# Antibody Fv substitutions against a cold-shock protein

The target was the cold-shock protein from Candidatus Fukatsuia.

Target sequence: MKGSVKWFDEKKGFGFITPGDGSHDALVCSADIVTDGFKILNEGQIVEYDVEEGAKGPVAKNVRST

Starting Fv, numbered sequentially along each chain: VH: QVQLVQSGAEVKKPGASVKVSCKASGYTGTAWSMHWVRQAPGQGLEWMGEILIGYGMTNYNEKFNTRVTMTRDTSTSTVYMELSSLRSEDTAVYYCVLRKYGNPDTAEVYWGQGTTVTVSS VL: DIQLTQSPSFLSASVGDRVTITCSASTSLSYLEWYQQKPGKAPKLLIYTISKLQSGVPSRFSGSGSGTEFTLTISSLQPEDFATYYCHQDEGLPWTFGQGTKLEIK

Predicted complex (target, then binder):
Amino acid sequence: MKGSVKWFDEKKGFGFITPGDGSHDALVCSADIVTDGFKILNEGQIVEYDVEEGAKGPVAKNVRST
Amino acid sequence: QVQLVQSGAEVKKPGASVKVSCKASGYTGTAWSMHWVRQAPGQGLEWMGEILIGYGMTNYNEKFNTRVTMTRDTSTSTVYMELSSLRSEDTAVYYCVLRKYGNPDTAEVYWGQGTTVTVSS
Amino acid sequence: DIQLTQSPSFLSASVGDRVTITCSASTSLSYLEWYQQKPGKAPKLLIYTISKLQSGVPSRFSGSGSGTEFTLTISSLQPEDFATYYCHQDEGLPWTFGQGTKLEIK
């Protein structure tokens, strides 16, 4: 699934992704970011990810820049 | 001109509940959280929890166990903090604190005027 | 929980003095704030991200530090600076505050 980072807070280690298909925003945690560098994301960054349903809504897994 | 306006002072008996409101205006976007911080007379500041305004997700300080509940009404731009099973040690000024996420280079933080809650038998 | 310990808890000083308040954290922090609070008022943010001056705050206020040790300095104390000062961390939950430093006129 593709989407854009709505915001990410590097202090808290989480943020939200707006899905490209218009579905509900997905929570992203720093632990689920796939990168060689710091596990952070930037507002507007285009990402690809897998979606899972969590207790508080959709959660993004295996989040990577495209 | 972000403005936070809290509900008025409350006097409660032990065992009751209190629900404090905080109406927030003048901010834009969805990357905001409302925090609640209380201060007992002559004491320091104690964080109670937060609600992510755009998403309704909450994080509570474990010290309050399940006594605290935070909710939002997006149609009125109002956040509520409810504290149940009140004790005399819950006597404090309760502040709402609006804080923006996702931008560590700026300090977008705004405090409400405070709501005095007095718990006495 | 991240513990913040301020020193001193109480400080008596004169107008024109240089004042330093310290905050020691139980873990290394990259983000730390300083608040000023006057009686009956909400806290006012002075310094964010250790050393960045909040808009509208006089330049006599400065913050410094790294790791676990942080300071707030007032270079020349003014009458309006008599207040209680708190260090604050928002890097982890729960938010935590130092116990406060009450700065009084000598």
């Amino acid at each position: 699934m593709k989407g854009s980072v709505k915001w990410f807070d590097e202090k808290k280690g989480f943020g939200f992704i707006t899905p490209g298909d218009g579905s509900h925003d997905a929570l992203v945690c720093s632990a689920d970011i796939v990168t060689d560098g710091f596990k952070i994301l930037n507002e507007g960054q285009i990402v690809e990810y897998d979606v899972e349903e969590g207790a508080k809504g959709p959660v993004a897994k295996n989040v990577r820049s495209t | 001109q972000v403005q936070l306006v809290q509900s008025g002072a409350e006097v409660k008996k032990p065992g009751a509940s209190v629900k404090v409101s905080c109406k927030a205006s003048g901010y834009t976007g969805t990357a905001w959280s409302m925090h609640w911080v209380r201060q007992a007379p002559g004491q320091g500041l104690e964080w109670m929890g937060e609600i992510l305004i755009g998403y309704g997700m909450t994080n509570y300080n474990e010290k309050f166990n399940t006594r605290v509940t935070m909710t939002r009404d997006t149609s009125t731009s109002t956040v509520y903090m409810e504290l149940s099973s009140l004790r005399s040690e819950d006597t404090a000024v309760y502040y709402c604190v609006l804080r923006k996420y996702g931008n560590p280079d700026t300090a977008e933080v705004y405090w409400g005027q405070g709501t005095t809650v007095t718990v006495s038998s | 929980d991240i513990q913040l310990t301020q020193s001193p808890s109480f400080l008596s000083a004169s107008v024109g003095d240089r004042v330093t308040i310290t905050c020691s954290a139980s873990t290394s922090l990259s983000y730390l704030e300083w608040y000023q609070q006057k009686p009956g008022k909400a806290p006012k943010l002075l310094i964010y991200t250790i050393s960045k001056l909040q808009s509208g705050v006089p330049s006599r206020f400065s913050g410094s530090g790294s790791g676990t040790e942080f300071t707030l300095t007032i270079s020349s104390l003014q009458p309006e600076d008599f207040a209680t000062y708190y260090c604050h961390q928002d890097e982890g939950l729960p938010w935590t505050f130092g116990q406060g430093t009450k700065l009084e006129i000598k």

All structures and effects on binding described here came from computational prediction, not laboratory measurement.

## Step 1: Heavy Y55H

Heavy Tyr55, in CDR-H2, lay against target Trp7, Phe16 and Asp25 and hydrogen-bonded to that aspartate. Binding was evaluated for Y55H, which was predicted to hurt it. The variant could not be placed reliably, but histidine may have been too small to cover the aromatic rings and still reach the aspartate. The starting design remained the current lead.

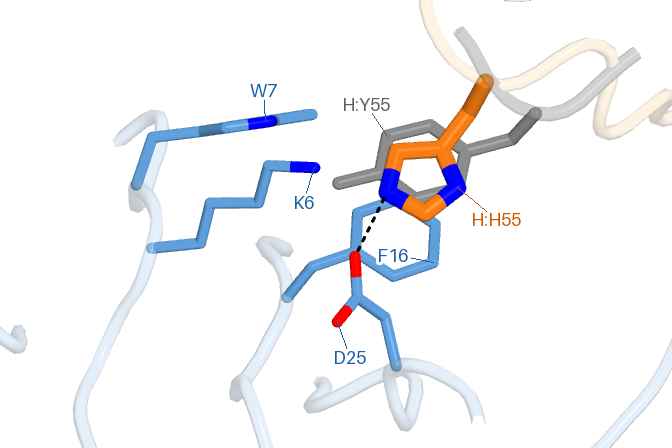
Heavy Y55H, with the old side chain in gray, the new one in orange, and target Lys6, Trp7, Phe16 and Asp25 in blue. Only one of the repeated predictions is pictured each time, with dashes for its possible hydrogen bonds; the text goes by what most predictions agree on, which may be fewer bonds.

## Step 2: Light Y31A

Light Tyr31, in CDR-L1, hydrogen-bonded to target Glu10 and rested against target Lys11. Adding Y31A was expected to make binding weaker, and it was dropped. No dependable pose emerged, though alanine presumably lacked both the hydroxyl and the reach for these contacts.

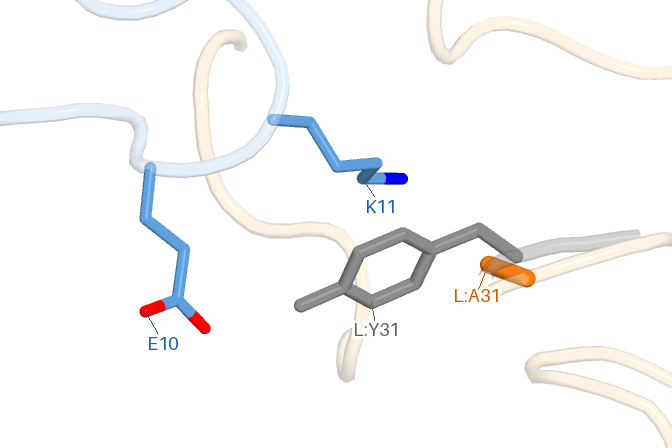
Light Y31A, overlaid on the earlier design's pose, with target Glu10 and Lys11.

## Step 3: Heavy A31T

Heavy Ala31, in CDR-H1, sat against target Trp7. In terms of predicted binding, A31T made the Fv inferior to the current lead. Its placement was uncertain, so crowding of the tryptophan by the branched threonine was only a possible explanation.

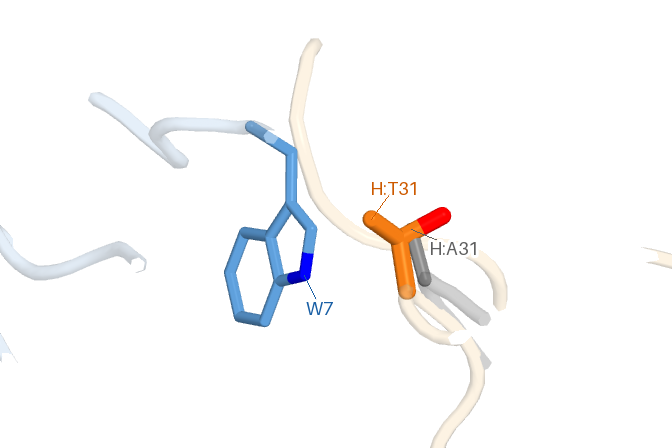
Heavy A31T, overlaid on the earlier design's pose, with target Trp7.

## Step 4: Heavy G54S

Heavy Gly54, in CDR-H2, had no consistent contact with the target. Judged against the current lead, G54S conferred greatly improved modelled binding, and it was carried forward.

The serine made no lasting contact either, but its surroundings changed. Heavy Thr30 gained a hydrogen bond to target Trp7, and heavy Leu52 exchanged target Phe14 for Phe16. Heavy Tyr55 came away from target Trp7, as did heavy Pro104 from target Glu10. The effect was probably indirect, perhaps through a change in loop shape.

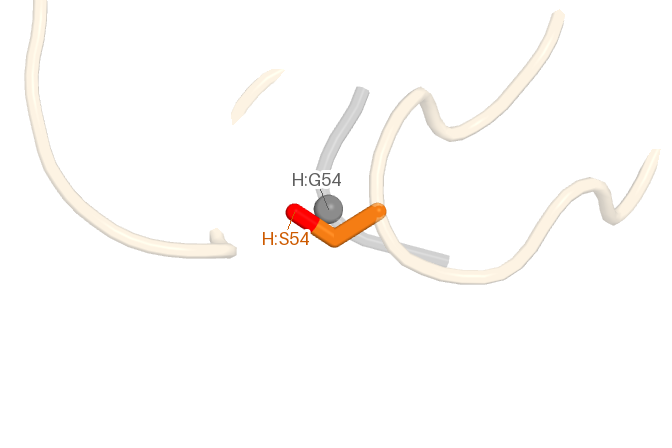
Heavy G54S, with no target residue close enough to draw.

## Step 5: Heavy R99E

Heavy Arg99, in CDR-H3, held its positive charge close to that of target Lys11. The computed verdict on R99E was beneficial, and the variant became the current lead.

The glutamate only grazed that lysine, so relief of repulsion was a likelier cause than a new ion pair. Heavy Leu52 also regained target Phe14, and light Asp90 settled against target Lys11.

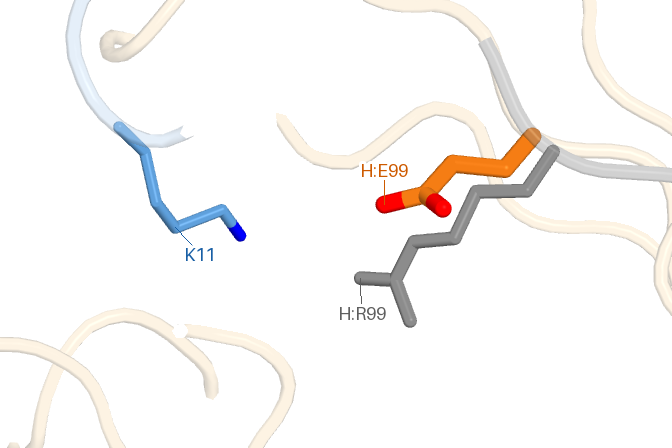
Heavy R99E beside target Lys11.

## Step 6: Heavy P104S

Heavy Pro104, in CDR-H3, no longer had a regular partner on the target. The P104S variant roughly kept its predicted affinity and was not adopted.

The serine found no partner either. Heavy Glu99 formed a salt bridge with target Lys12, and heavy Asn103 hydrogen-bonded to the backbone of target Phe8, but these additions brought no evident advantage.

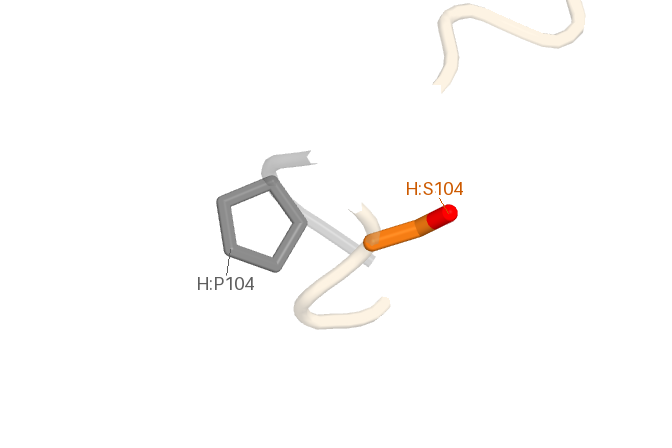
Heavy P104S, with the old binder overlaid on the new pose and no target residue near enough to draw.

## Step 7: Heavy S54G

Heavy Ser54, which had no persistent target contact, was returned to glycine. Binding was evaluated for S54G, which neither helped nor hurt in the prediction, so serine stayed.

The glycine remained off the target, while heavy Asn103 gained contact with target Asp9 and a hydrogen bond to the backbone of target Glu10. The contacts did not explain why reversing a large gain cost so little. Serine may have mattered less once heavy Glu99 was present.

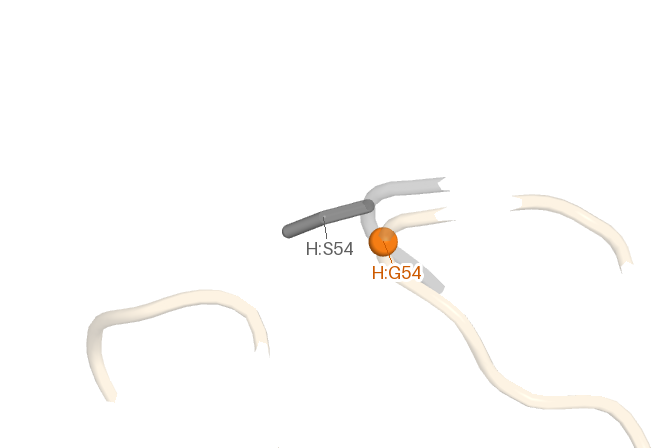
Heavy S54G, with no target residue within drawing range.

## Step 8: Light D90E

Light Asp90, in CDR-L3, lay against target Lys11, formed a salt bridge with it and shared a backbone hydrogen bond with target Lys12. Adding D90E was expected to leave binding much the same, and aspartate was retained.

Glutamate preserved all these interactions, and heavy Glu99 gained a salt bridge to target Lys11. The position apparently accepted an acid of either length.

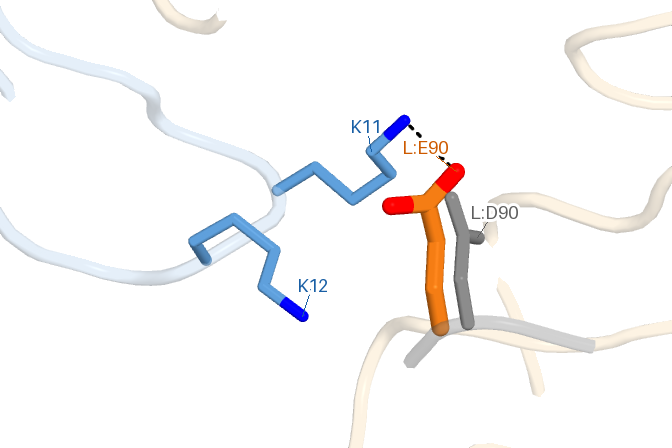
Light D90E with target Lys11 and Lys12.

## Step 9: Heavy L52S

Heavy Leu52, in CDR-H2, nestled against target Trp7, Phe14 and Phe16, an aromatic patch on the strands. In terms of predicted binding, L52S made the Fv far inferior to the current lead.

Serine did not engage the patch, and heavy Met57 lost contact with target Lys56. A salt bridge from heavy Glu99 to target Lys12 appeared, but seemingly could not replace the lost hydrophobic packing.

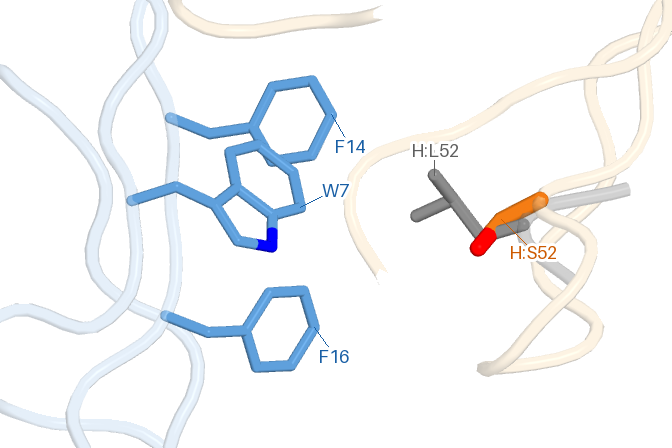
Heavy L52S with target Trp7, Phe14 and Phe16.

## Step 10: Heavy L52T

Heavy Leu52, touching the same aromatic rings, was next replaced with threonine. Judged against the current lead, L52T conferred sharply diminished modelled binding.

Threonine also failed to hold any target contact, although heavy Glu99 again paired with target Lys12. Even with a methyl group more than serine, it was probably too short and polar for the patch.

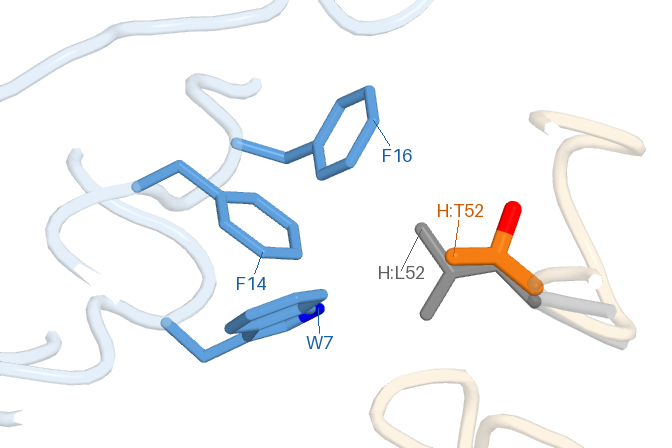
Heavy L52T with target Trp7, Phe14 and Phe16.

## Step 11: Heavy A31Y

Heavy Ala31, still against target Trp7, was enlarged to tyrosine. The computed verdict on A31Y was strongly detrimental. There was no trustworthy pose to inspect, but together with the threonine result, this suggested little room beside the tryptophan.

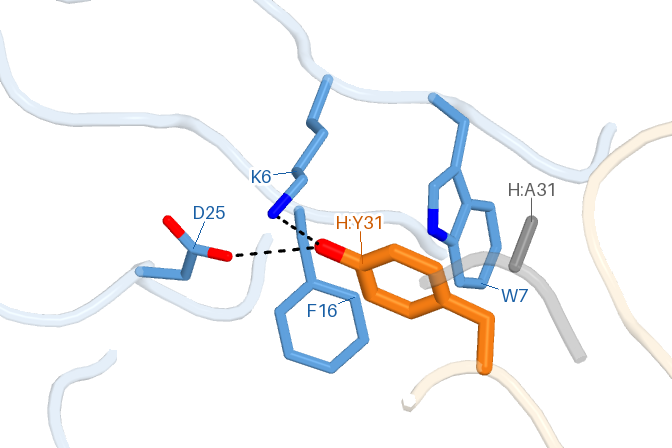
Heavy A31Y with target Lys6, Trp7, Phe16 and Asp25.

## Step 12: Heavy Y55D

Heavy Tyr55 now touched target Phe16 and Asp25, keeping its hydrogen bond to the latter. The Y55D variant lost a great deal of predicted affinity.

Aspartate still reached target Phe16 but not Asp25, and the hydrogen bond between heavy Thr30 and target Trp7 disappeared. As with histidine, shorter reach was a plausible cause, here perhaps compounded by repulsion between the two acids.

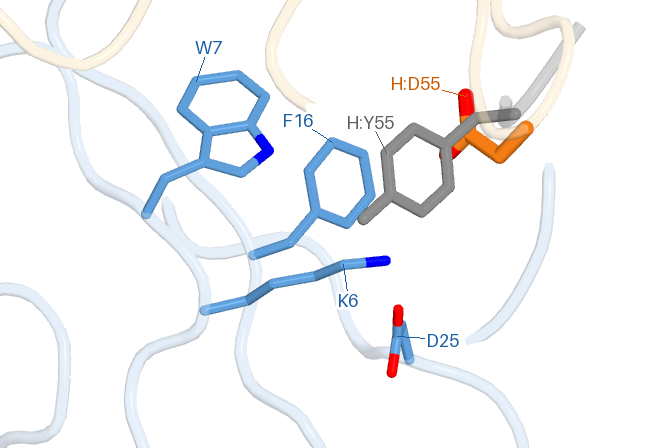
Heavy Y55D with target Lys6, Trp7, Phe16 and Asp25.

## Step 13: Heavy Y101W

Heavy Tyr101, in CDR-H3, contacted target Trp7, Asp9, Lys12 and Phe14. Binding was evaluated for Y101W, which was predicted to hurt it badly.

Tryptophan touched the same residues, and heavy Glu99 gained a salt bridge to target Lys12, so the contacts alone did not account for the loss. The larger ring may have crowded the interface.

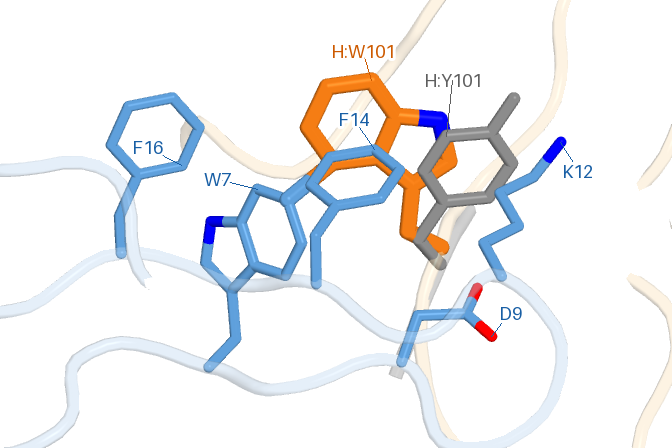
Heavy Y101W with target Trp7, Asp9, Lys12, Phe14 and Phe16.

## Step 14: Heavy Y101G

This substitution removed the heavy Tyr101 side chain from its place against target Trp7, Asp9, Lys12 and Phe14. Adding Y101G was expected to make binding tighter, and the variant became the current lead.

Glycine merely brushed target Asp9 and Lys12, and light Asp90 lost its backbone hydrogen bond to that lysine. In exchange, heavy Asn103 hydrogen-bonded to the backbone of target Phe8 and Glu10, and heavy Glu99 formed a salt bridge with target Lys12. That bridge had also appeared in poorer variants, so it was unlikely to be the whole explanation. Less bulk and more flexibility may have let CDR-H3 settle better, which would also fit the tryptophan result.

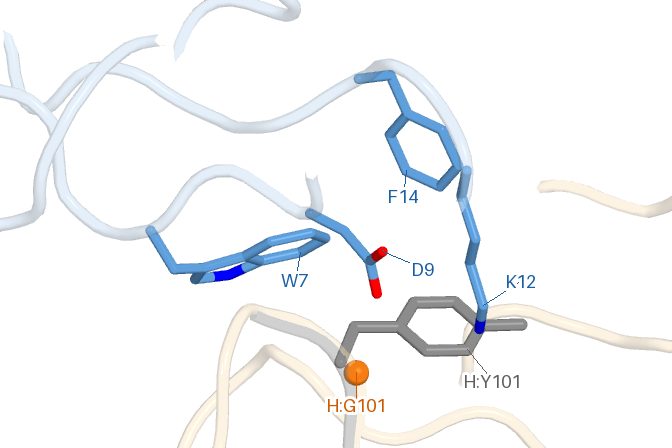
Heavy Y101G with target Trp7, Asp9, Lys12 and Phe14.

## Step 15: Light E91Q

Light Glu91, in CDR-L3, made only glancing contact with target Lys11. In terms of predicted binding, E91Q left the Fv on par with the current lead, and it was not kept. Glutamine touched the lysine just as lightly, suggesting that this peripheral charge contributed little.

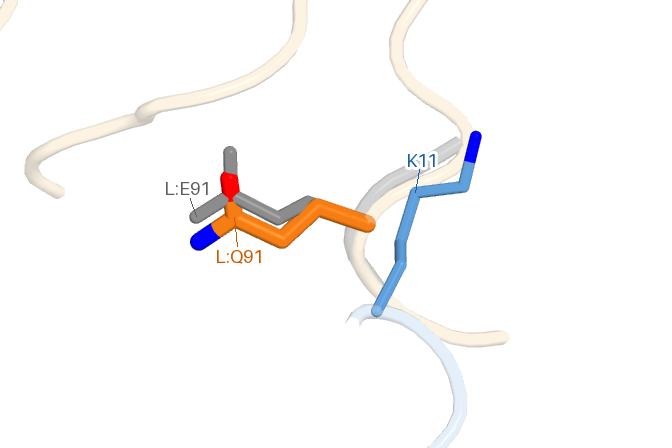
Light E91Q beside target Lys11.

## Step 16: Heavy L52Y

Heavy Leu52, still seated on target Trp7, Phe14 and Phe16, was changed to tyrosine. Judged against the current lead, L52Y conferred much poorer computed binding.

Tyrosine kept target Trp7 and Phe14 and hydrogen-bonded to target Lys12, but lost target Phe16. Heavy Met57 gained contact with target Phe14, while heavy Asn103 lost its hydrogen bonds to target Phe8 and Glu10. The bulkier ring probably shifted the fit at the expense of CDR-H3.

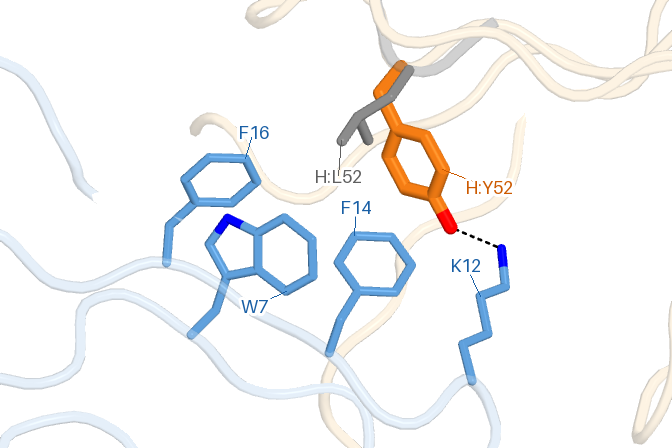
Heavy L52Y with target Trp7, Lys12, Phe14 and Phe16.

## Final design

The best design carried heavy G54S/R99E/Y101G with an unchanged light chain. It was predicted to bind far better than the starting Fv, and its interface was modelled with confidence.

Final sequences: VH: QVQLVQSGAEVKKPGASVKVSCKASGYTGTAWSMHWVRQAPGQGLEWMGEILISYGMTNYNEKFNTRVTMTRDTSTSTVYMELSSLRSEDTAVYYCVLEKGGNPDTAEVYWGQGTTVTVSS VL: DIQLTQSPSFLSASVGDRVTITCSASTSLSYLEWYQQKPGKAPKLLIYTISKLQSGVPSRFSGSGSGTEFTLTISSLQPEDFATYYCHQDEGLPWTFGQGTKLEIK

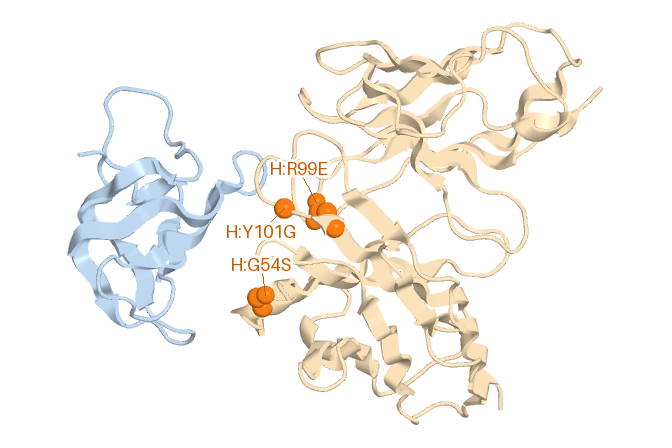
The whole final complex, with the target in pale blue, the binder in pale orange and the heavy G54S/R99E/Y101G sites as orange spheres.

## What this target wants from a binder

At the target's aromatic patch of Trp7, Phe14 and Phe16, the predictions favored a medium-sized hydrophobic leucine at heavy 52 and a small alanine at heavy 31. Tyrosine was preferred at heavy 55, where it spanned target Phe16 and Asp25, and heavy Thr30 added a hydrogen bond to target Trp7.

At the target's charged loop, they favored acids facing the lysines: heavy Glu99 toward target Lys12, and aspartate or glutamate at light 90 toward target Lys11, which light Tyr31 also covered. Glycine was preferred at heavy 101, with heavy Gly102 and Asn103 hydrogen-bonding along target Phe8 to Glu10. Serine at heavy 54 helped in the starting design but later appeared dispensable.

The predictions disfavored small polar residues or tyrosine at heavy 52, larger residues at heavy 31, histidine or aspartate at heavy 55, and alanine at light 31. They also argued against arginine at heavy 99 and bulky rings at heavy 101, even though those rings touched more of the target than glycine did.